The target is an AsnC/Lrp ligand binding domain-containing transcription regulator from Nitrososphaerota.

Target sequence: MEKSSVTYAPPEAAFIMINCEMGYELSVEEELRNITGITEIERTIGNYDIVAKVEVQSVKTLRDIITFKIRRIKEVRSTTTLMCIDSTLPMIAQ

Starting antibody Fv, numbered sequentially along each chain: VH: EVQLVESGGGLVKPGGSLKLSCAASGFTFSSFAMSWVRQTPEKRLELVAHILRSSDKAYYPDTVKGRFTISRDNAKNTLYLQMSSLKSEDTAMYYCTREILGKNALLYWGQGTTLTVSS VL: DIVMTQSHKFMSTSVGDRVSITCKASQDVNEFAAWYQQRPGQSPKLLIYSSNNRATGVPDRFTGSGSGTDFTFTISSVQAEDLAVYYCQQHYDTLYTFGGGTKLEIK

Predicted starting complex, target first:
Amino acid sequence: MEKSSVTYAPPEAAFIMINCEMGYELSVEEELRNITGITEIERTIGNYDIVAKVEVQSVKTLRDIITFKIRRIKEVRSTTTLMCIDSTLPMIAQ
Amino acid sequence: EVQLVESGGGLVKPGGSLKLSCAASGFTFSSFAMSWVRQTPEKRLELVAHILRSSDKAYYPDTVKGRFTISRDNAKNTLYLQMSSLKSEDTAMYYCTREILGKNALLYWGQGTTLTVSS
Amino acid sequence: DIVMTQSHKFMSTSVGDRVSITCKASQDVNEFAAWYQQRPGQSPKLLIYSSNNRATGVPDRFTGSGSGTDFTFTISSVQAEDLAVYYCQQHYDTLYTFGGGTKLEIK
């Protein structure tokens, strides 16, 4: 019992705005659905092709998913990250 | 209630072929990635094939790549595994599995169907 | 391939004891480890995912912890029905992999 925390470890959350190569939006959506940590995916109209929500336990995990999973999809052209500011639900502190 | 029922297992000689089926019910089948996982006689668990919710994308470990094909029919709520060039090391219990959405952790497992590859 | 290693193939315990089973990943898998219980003659059952989240309906005596490469599964007070093989799994990669299993023997 070395690293006991008196704080909770709630999920970190972010919205990832994604632009795809033309015509690959459905294929990219399918690959995104199989990335662990992505909990919501919507295809959108406007400046972005897809919006994905990532819910993970740390900022490190969030960065790893973006860098090594999402951006590694061949047809992903760009990503923009919007961090959620109220992604945590505090437990009662003790 | 989620149910996954595998069928099609049996005894096959080395080099032979067999097709497994998994009938799914109790959930929107087309919304989930699905997998076949096998358990060897030594009780080891191994992913055999993984398919995304469309039939366009499938993944295989090197041990079965080129010999096994996972497929799905979303209209019939059925998952398939076509196996060919079977080897004795393919002898196992084969499970149909469904993930927790977005997690690649396997919440639902069927009862399994047995493949025995023996001369 | 990410290798998941459970160093103990067998563990013996008594009803009421606390037991912990460990699993090591060959590379960083963040929090993405899961634990399964397989009772004799049954299919595997998911207990824990993402290191420390219990699946629905899993009793609170089952807990998990760890991140990166080292993961621990704990039964806080062993029951007779906990006789089973326990498997860890990384679910970081699409080609997910399992540990070799740890058989928990009661008494």
């Amino acid at each position: 019992m070395e690293k006991s925390s008196v704080t909770y470890a709630p999920p970190e959350a972010a919205f990832i705005m994604i632009n795809c190569e033309m015509g690959y939006e459905l294929s990219v959506e399918e690959e995104l659905r199989n990335i662990t940590g992505i909990t919501e995916i919507e295809r959108t109209i406007g400046n972005y092709d897809i919006v994905a929500k990532v819910e993970v336990q740390s900022v490190k995990t969030l960065r790893d998913i973006i860098t090594f999973k999402i951006r590694r999809i061949k047809e992903v052209r760009s990503t923009t990250t919007l961090m959620c500011i109220d992604s945590t639900l505090p437990m009662i502190a003790q | 209630e989620v149910q996954l029922v595998e069928s099609g297992g049996g005894l096959v000689k080395p080099g032979g072929s067999l097709k497994l089926s998994c009938a799914a019910s109790g959930f929107t089948f087309s919304s989930f990635a699905m997998s076949w996982v096998r358990q060897t006689p030594e009780k080891r668990l191994e992913l055999v094939a993984h398919i995304l919710r469309s039939s366009d994308k499938a993944y295989y470990p090197d041990t079965v790549k080129g010999r096994f094909t996972i497929s799905r029919d979303n209209a019939k709520n059925t998952l398939y595994l076509q196996m060919s060039s079977l080897k004795s090391e393919d002898t196992a219990m084969y499970y149909c599995t469904r993930e927790i959405l977005g997690k690649n952790a396997l919440l639902y497992w069927g009862q399994g169907t047995t493949l025995t590859v023996s001369s | 391939d990410i290798v998941m290693t459970q160093s103990h193939k067998f563990m013996s315990t008594s009803v009421g004891d606390r037991v912990s089973i460990t699993c090591k990943a060959s590379q960083d898998v963040n929090e993405f480890a899961a634990w399964y219980q397989q009772r004799p003659g049954q299919s595997p059952k998911l207990l824990i995912y993402s290191s420390n989240n219990r699946a629905t309906g899993v009793p609170d005596r089952f807990t998990g912890s760890g991140s990166g490469t080292d993961f621990t599964f704990t039964i806080s007070s062993v029951q007779a029905e906990d006789l089973a093989v326990y498997y860890c799994q990384q679910h970081y990669d699409t080609l997910y992999t399992f540990g070799g299993g740890t058989k928990l023997e009661i008494k």

All structures here are predicted, and every binding outcome is computed from them rather than measured.

## VH S54R and E99D

VH Ser54 hydrogen-bonds through its backbone to target Glu30, while VH Glu99 grazes target Asn34. Do S54R and E99D weaken the interaction?

No, the predicted interaction is essentially unaffected, and the baseline stays. Neither new residue keeps a steady target contact, so the old ones may contribute little.

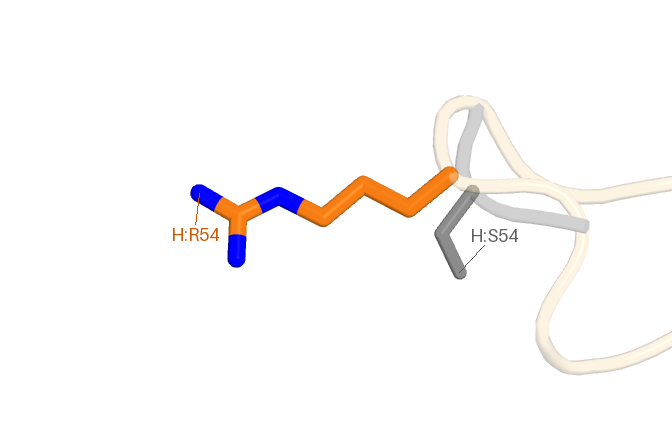
VH S54R, with the old binder overlaid on the new pose, old side chain gray, new orange, and no target residue (blue elsewhere) close enough to draw. These views use one predicted model apiece and draw its polar contacts as dashes; some don't hold up in repeat predictions, and the text doesn't count them.

## VH L52M and R53H

VH Leu52 rests against target Glu30 and Asn34. VH Arg53 forms a salt bridge with that glutamate but sits near the like-charged target Arg33. If we make L52M and R53H, do we lose affinity?

No, predicted affinity is kept, and the baseline stands. Methionine covers the same helical patch. Histidine gives up the salt bridge but also the repulsion, which may even out.

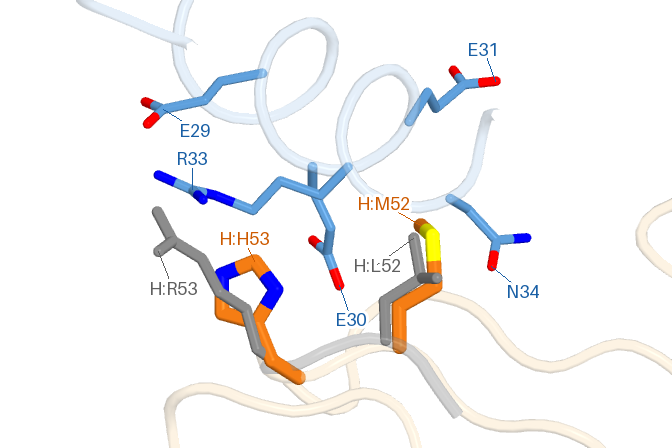
VH L52M and R53H beside target Glu30, Arg33 and Asn34.

## VH K103Y and N104S

In CDR-H3, the backbone of Lys103 hydrogen-bonds to target Thr36, and Asn104 bonds to the backbone of target Asn34. Would K103Y with N104S hurt the binder's grip?

No, it is predicted to improve it, and this mutant becomes the baseline. VH Tyr103 lies against target Gly37 and Thr39 and hydrogen-bonds to the backbone of target Glu55, while VH Ser104 takes over the backbone bond to Thr36. A flat ring with a polar tip seems suited to this junction of loop and strands, though the substitutions share the credit.

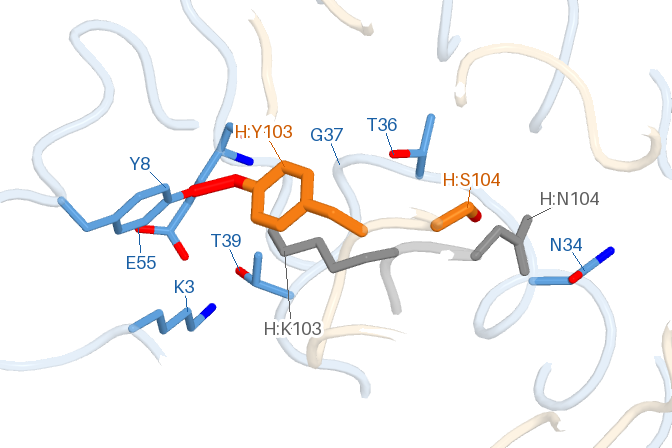
VH K103Y and N104S near target Thr36, Gly37, Thr39 and Glu55.

## VH L101W and Y103I

VH Leu101 has no steady target contact, while VH Tyr103 spans target Gly37, Thr39 and Glu55. Do L101W and Y103I strengthen binding?

No, predicted binding gets much weaker, so both are dropped. The pose shifts, with VH Trp101 meeting target Arg33 and VH Ile103 only brushing target Thr36. Losing tyrosine's ring and hydroxyl is a plausible cause, as is tryptophan's bulk.

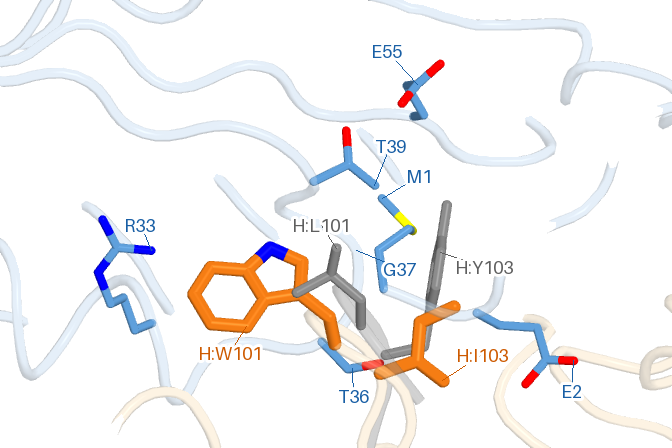
VH L101W and Y103I near target Arg33, Thr36 and Gly37.

## VH D56K and VL Y92E

VH Asp56 makes no lasting target contact. VL Tyr92, in CDR-L3, leans on target Lys69 and bonds to it through its own backbone. Can you tell me whether D56K with Y92E improves affinity?

No, predicted affinity drops sharply, and the baseline stays. The binder docks differently, with VL Glu92 pairing with target Arg72 and VH Lys56 finding no partner. That salt bridge may be a poor trade for aromatic packing.

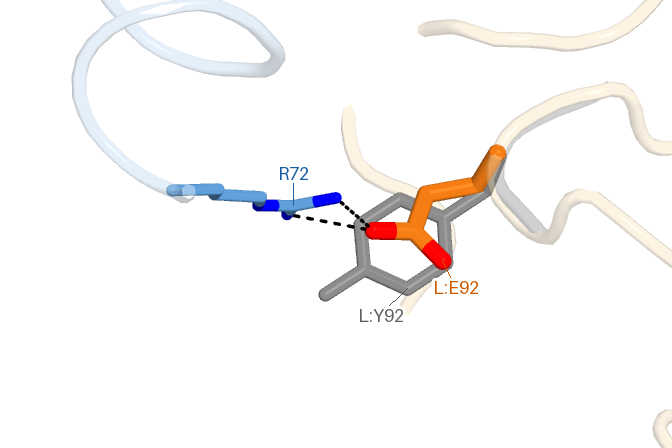
VL Y92E beside target Arg72, with the old binder overlaid on the new pose.

## VH L52N and S54Y

VH Leu52 and Ser54 both contact target Glu30, and the leucine also reaches target Asn34. Do L52N and S54Y help or harm?

They harm predicted binding badly and are discarded. In a different pose, VH Asn52 hydrogen-bonds to target Asn34 and VH Tyr54 meets target Arg33. Neither holds Glu30, which may loosen CDR-H2 from this helix.

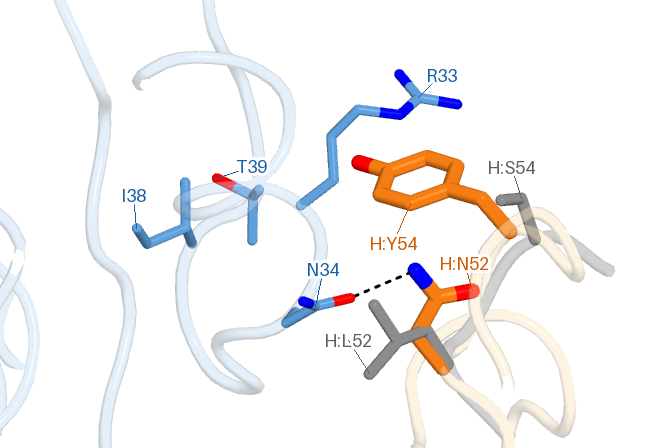
VH L52N and S54Y near target Arg33 and Asn34, with the old binder overlaid on the new pose.

## VH G102R and VL N30P

VH Gly102 pairs backbone to backbone with target Gly37. VL Asn30, in CDR-L1, touches target Thr61 and hydrogen-bonds to target Asp64. Do G102R and N30P weaken the interaction?

Yes, the modelled interaction weakens, so the baseline stands. VH Arg102 keeps the pairing and adds target Thr39, but proline cannot donate a bond to Asp64. VH Ser104 and VL His91 also lose their bonds to target Thr36, and these losses probably outweigh the gain.

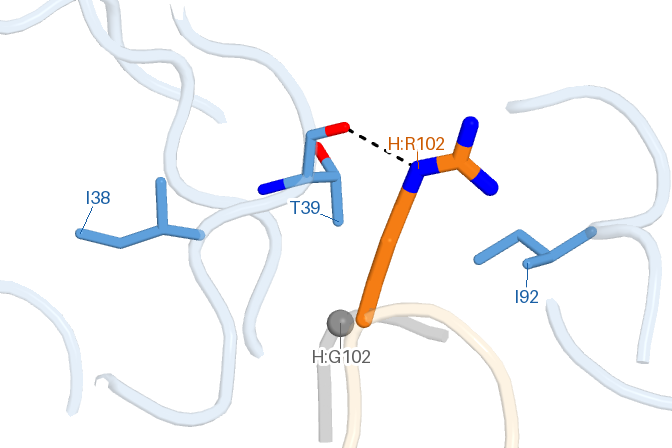
VH G102R beside target Ile38 and Thr39.

## VL D28Q and E31N

VL Asp28 forms a salt bridge with target Lys60, close to the like-charged target Asp64. VL Glu31 hydrogen-bonds to target Thr61 and the backbone of target Gln57. If we make D28Q and E31N, do we lose affinity?

Yes, predicted affinity falls steeply, and neither is kept. No reliable pose emerges, so there are no new contacts to read. CDR-L1 may need its negative charge, glutamate's reach, or both.

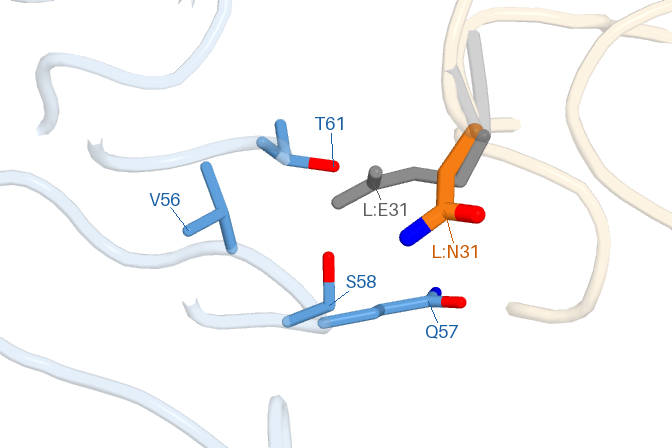
VL E31N overlaid on the baseline pose, near target Gln57 and Thr61.

## VH L52V and R53T

VH Leu52 covers target Glu30 and Asn34, while VH Arg53 bonds to that glutamate through its backbone and lies against target Arg33. Would L52V with R53T hurt the grip?

No, binding is expected to hold steady, leaving the baseline unchanged. Valine keeps leucine's contacts and threonine hydrogen-bonds to Glu30, so shorter side chains appear sufficient here.

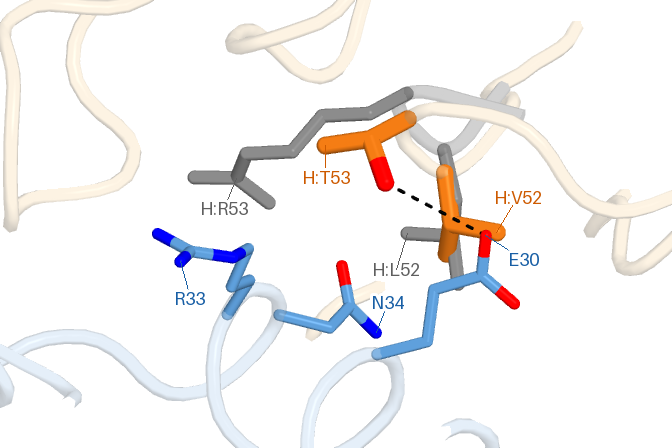
VH L52V and R53T beside target Glu30, Arg33 and Asn34.

## VH R53L and Y59L

VH Arg53 contacts target Glu30 and Arg33, and VH Tyr59 skims target Asn34. Do R53L and Y59L strengthen binding?

No, computed binding gets far weaker, and both are dropped. The binder settles differently, with VH Leu53 just reaching target Thr39 and Glu40, and VH Leu59 against Arg33 and Asn34. Position 53 may prefer polar side chains, though Y59L could be responsible.

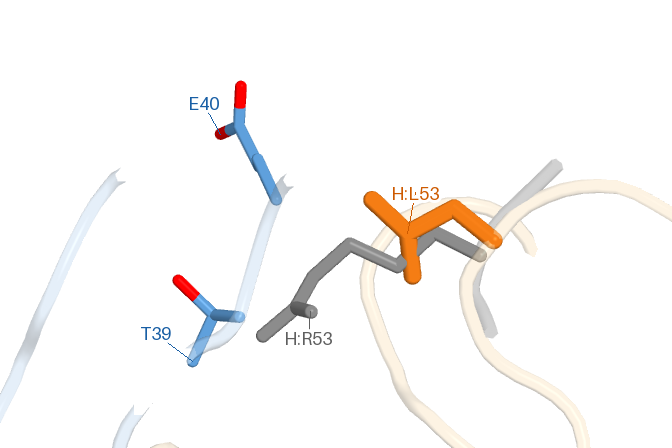
VH R53L near target Thr39 and Glu40, with the old binder overlaid on the new pose.

## VL R54Q and Y92E

VL Arg54, in CDR-L2, has no stable target contact, while VL Tyr92 rests on target Lys69. Could you say whether R54Q with Y92E improves affinity?

No, predicted affinity drops, and the baseline stays. VL Gln54 remains unengaged, and VL Glu92 again pairs with target Arg72 in another pose. Seeing this with different partner substitutions points toward Y92E as the likely cause.

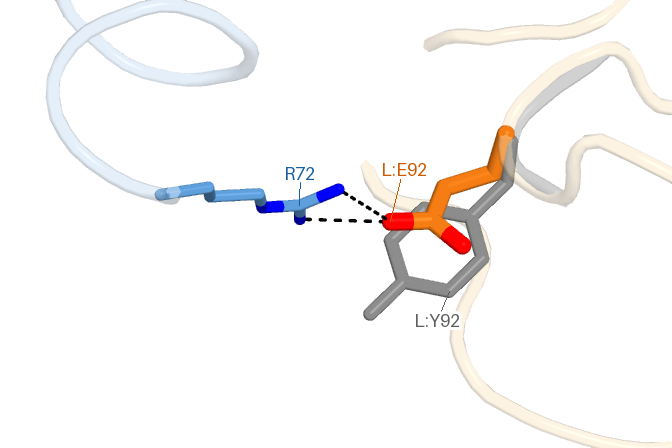
VL Y92E and target Arg72, with the old binder overlaid on the new pose.

## VH G102Y and VL N30W

VH Gly102 bonds to the backbone of target Gly37, and VL Asn30 contacts target Thr61 and Asp64. Do G102Y and N30W help or harm?

They do considerable harm to predicted binding and are not kept. VH Tyr102 adds target Thr39, and VL Trp30 spreads along the target helix from Thr61 to Lys69. But the pose shifts, and hydrogen bonds to target Glu30, Thr36 and Asp64 disappear. The added bulk may displace the neighboring loops.

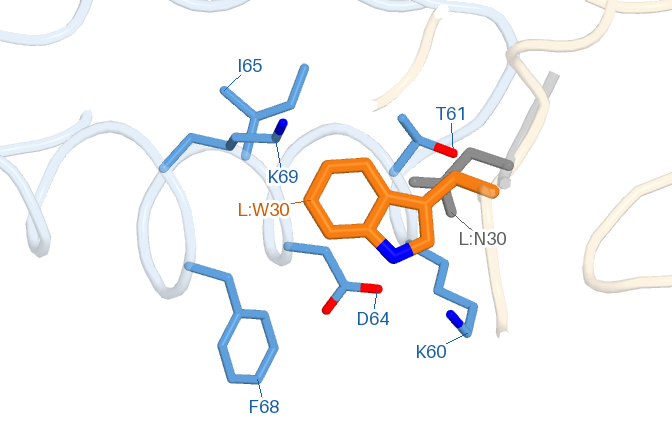
VL N30W against target Thr61, Asp64, Ile65, Phe68 and Lys69.

## VH S104D and VL H91Q

VH Ser104, through its backbone, and VL His91 both hydrogen-bond to target Thr36. Do S104D and H91Q weaken the interaction?

Yes, the predicted interaction weakens greatly, so the baseline stands. The mutant has no dependable pose. Placing a charge where both chains meet the target loop could be costly, but contacts cannot confirm that.

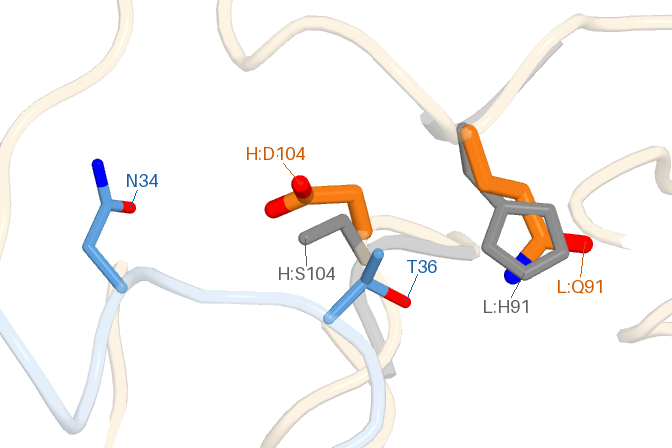
VH S104D and VL H91Q overlaid on the baseline pose, near target Asn34 and Thr36.

## VH S104A and VL E31D

VH Ser104 bonds to target Thr36, and VL Glu31 bridges target Gln57 and Thr61. If we make S104A and E31D, do we lose affinity?

Yes, predicted affinity falls a long way, and both are discarded. VH Ala104 hardly reaches Thr36. VL Asp31 keeps the Thr61 bond but loses the one to the Gln57 backbone, probably because it is shorter. New bonds elsewhere, to target Asn34 and Gln57, do not compensate.

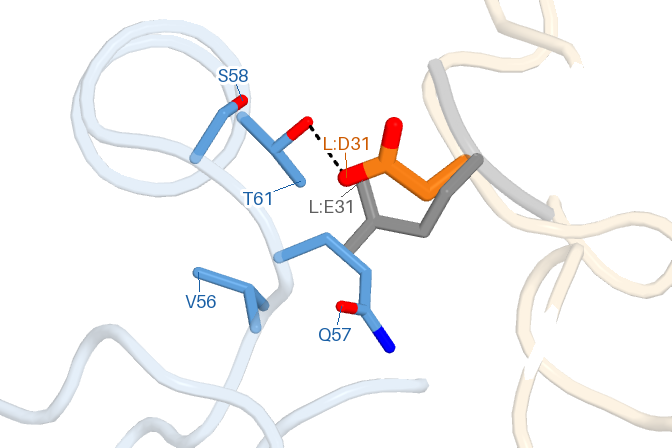
VL E31D beside target Gln57 and Thr61.

## VH L52Y and VL Y92W

VH Leu52 sits on target Glu30 and Asn34, and VL Tyr92 on target Lys69. Would L52Y with Y92W hurt the grip?

No, it is predicted to improve it, giving a new baseline. VH Tyr52 keeps leucine's contacts and hydrogen-bonds to target Glu31. VL Trp92 retains Lys69 and extends over target Asp64 and Ile65. Broader coverage of both helices probably outweighs the bonds lost from VL His91 and Thr94, though either substitution could dominate.

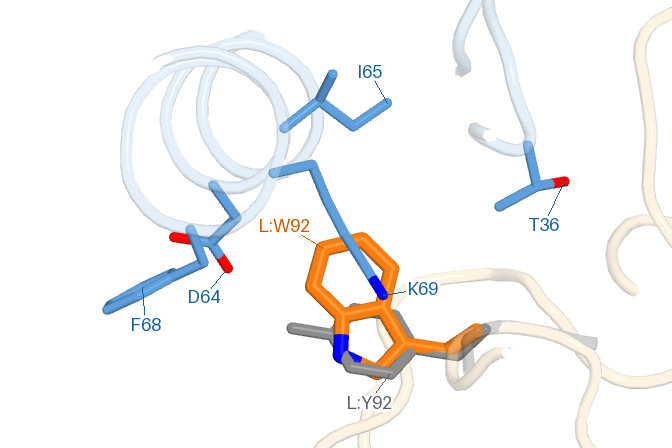
VL Y92W beside target Asp64, Ile65 and Lys69.

## VH L106F and VL D93S

VH Leu106 makes no consistent target contact, and VL Asp93 only grazes target Lys69. Do L106F and D93S strengthen binding?

No, predicted binding gets much weaker, so the baseline stays. Their own contacts are unchanged and do not explain it. The pose shifts, however, and VH Tyr52, Ser54 and Ser104 lose hydrogen bonds, suggesting an indirect effect on the loops.

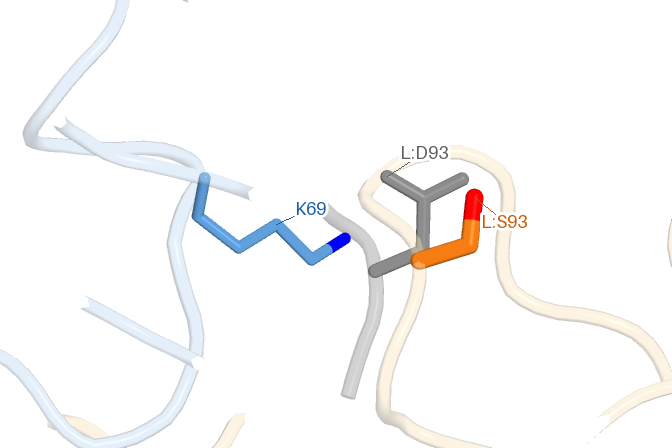
VL D93S near target Lys69, with the old binder overlaid on the new pose.

## What this target wants

The best design carries VH L52Y, K103Y and N104S with VL Y92W. It is predicted to bind far better than the start, with a confidently modelled interface.

Final sequence: VH: EVQLVESGGGLVKPGGSLKLSCAASGFTFSSFAMSWVRQTPEKRLELVAHIYRSSDKAYYPDTVKGRFTISRDNAKNTLYLQMSSLKSEDTAMYYCTREILGYSALLYWGQGTTLTVSS VL: DIVMTQSHKFMSTSVGDRVSITCKASQDVNEFAAWYQQRPGQSPKLLIYSSNNRATGVPDRFTGSGSGTDFTFTISSVQAEDLAVYYCQQHWDTLYTFGGGTKLEIK

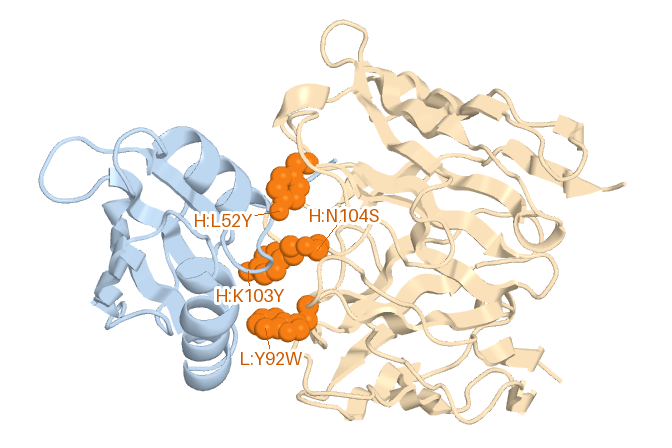
The final complex, with the target pale blue, the binder pale orange and substituted side chains as orange spheres.

The predictions favor aromatics that extend existing contacts: tyrosine at VH 52 on the target's Glu30–Asn34 helix, tyrosine at VH 103 beside target Gly37 and Glu55, and tryptophan at VL 92 over target Ile65 and Lys69. Around target Thr36 and Gly37, they favor small residues that make backbone bonds, VH Gly102 and Ser104. Facing target Gln57 through Asp64, they favor keeping the polar VL Asp28, Asn30 and Glu31. VH 53 tolerates several polar side chains.

They argue against glutamate at VL 92, shortening VL Glu31, and bulk at VH 102 or VL 30, although every substitution was tested in a pair. Extra contacts are no guarantee: mutants that move the binder from its pose are consistently predicted to bind worse.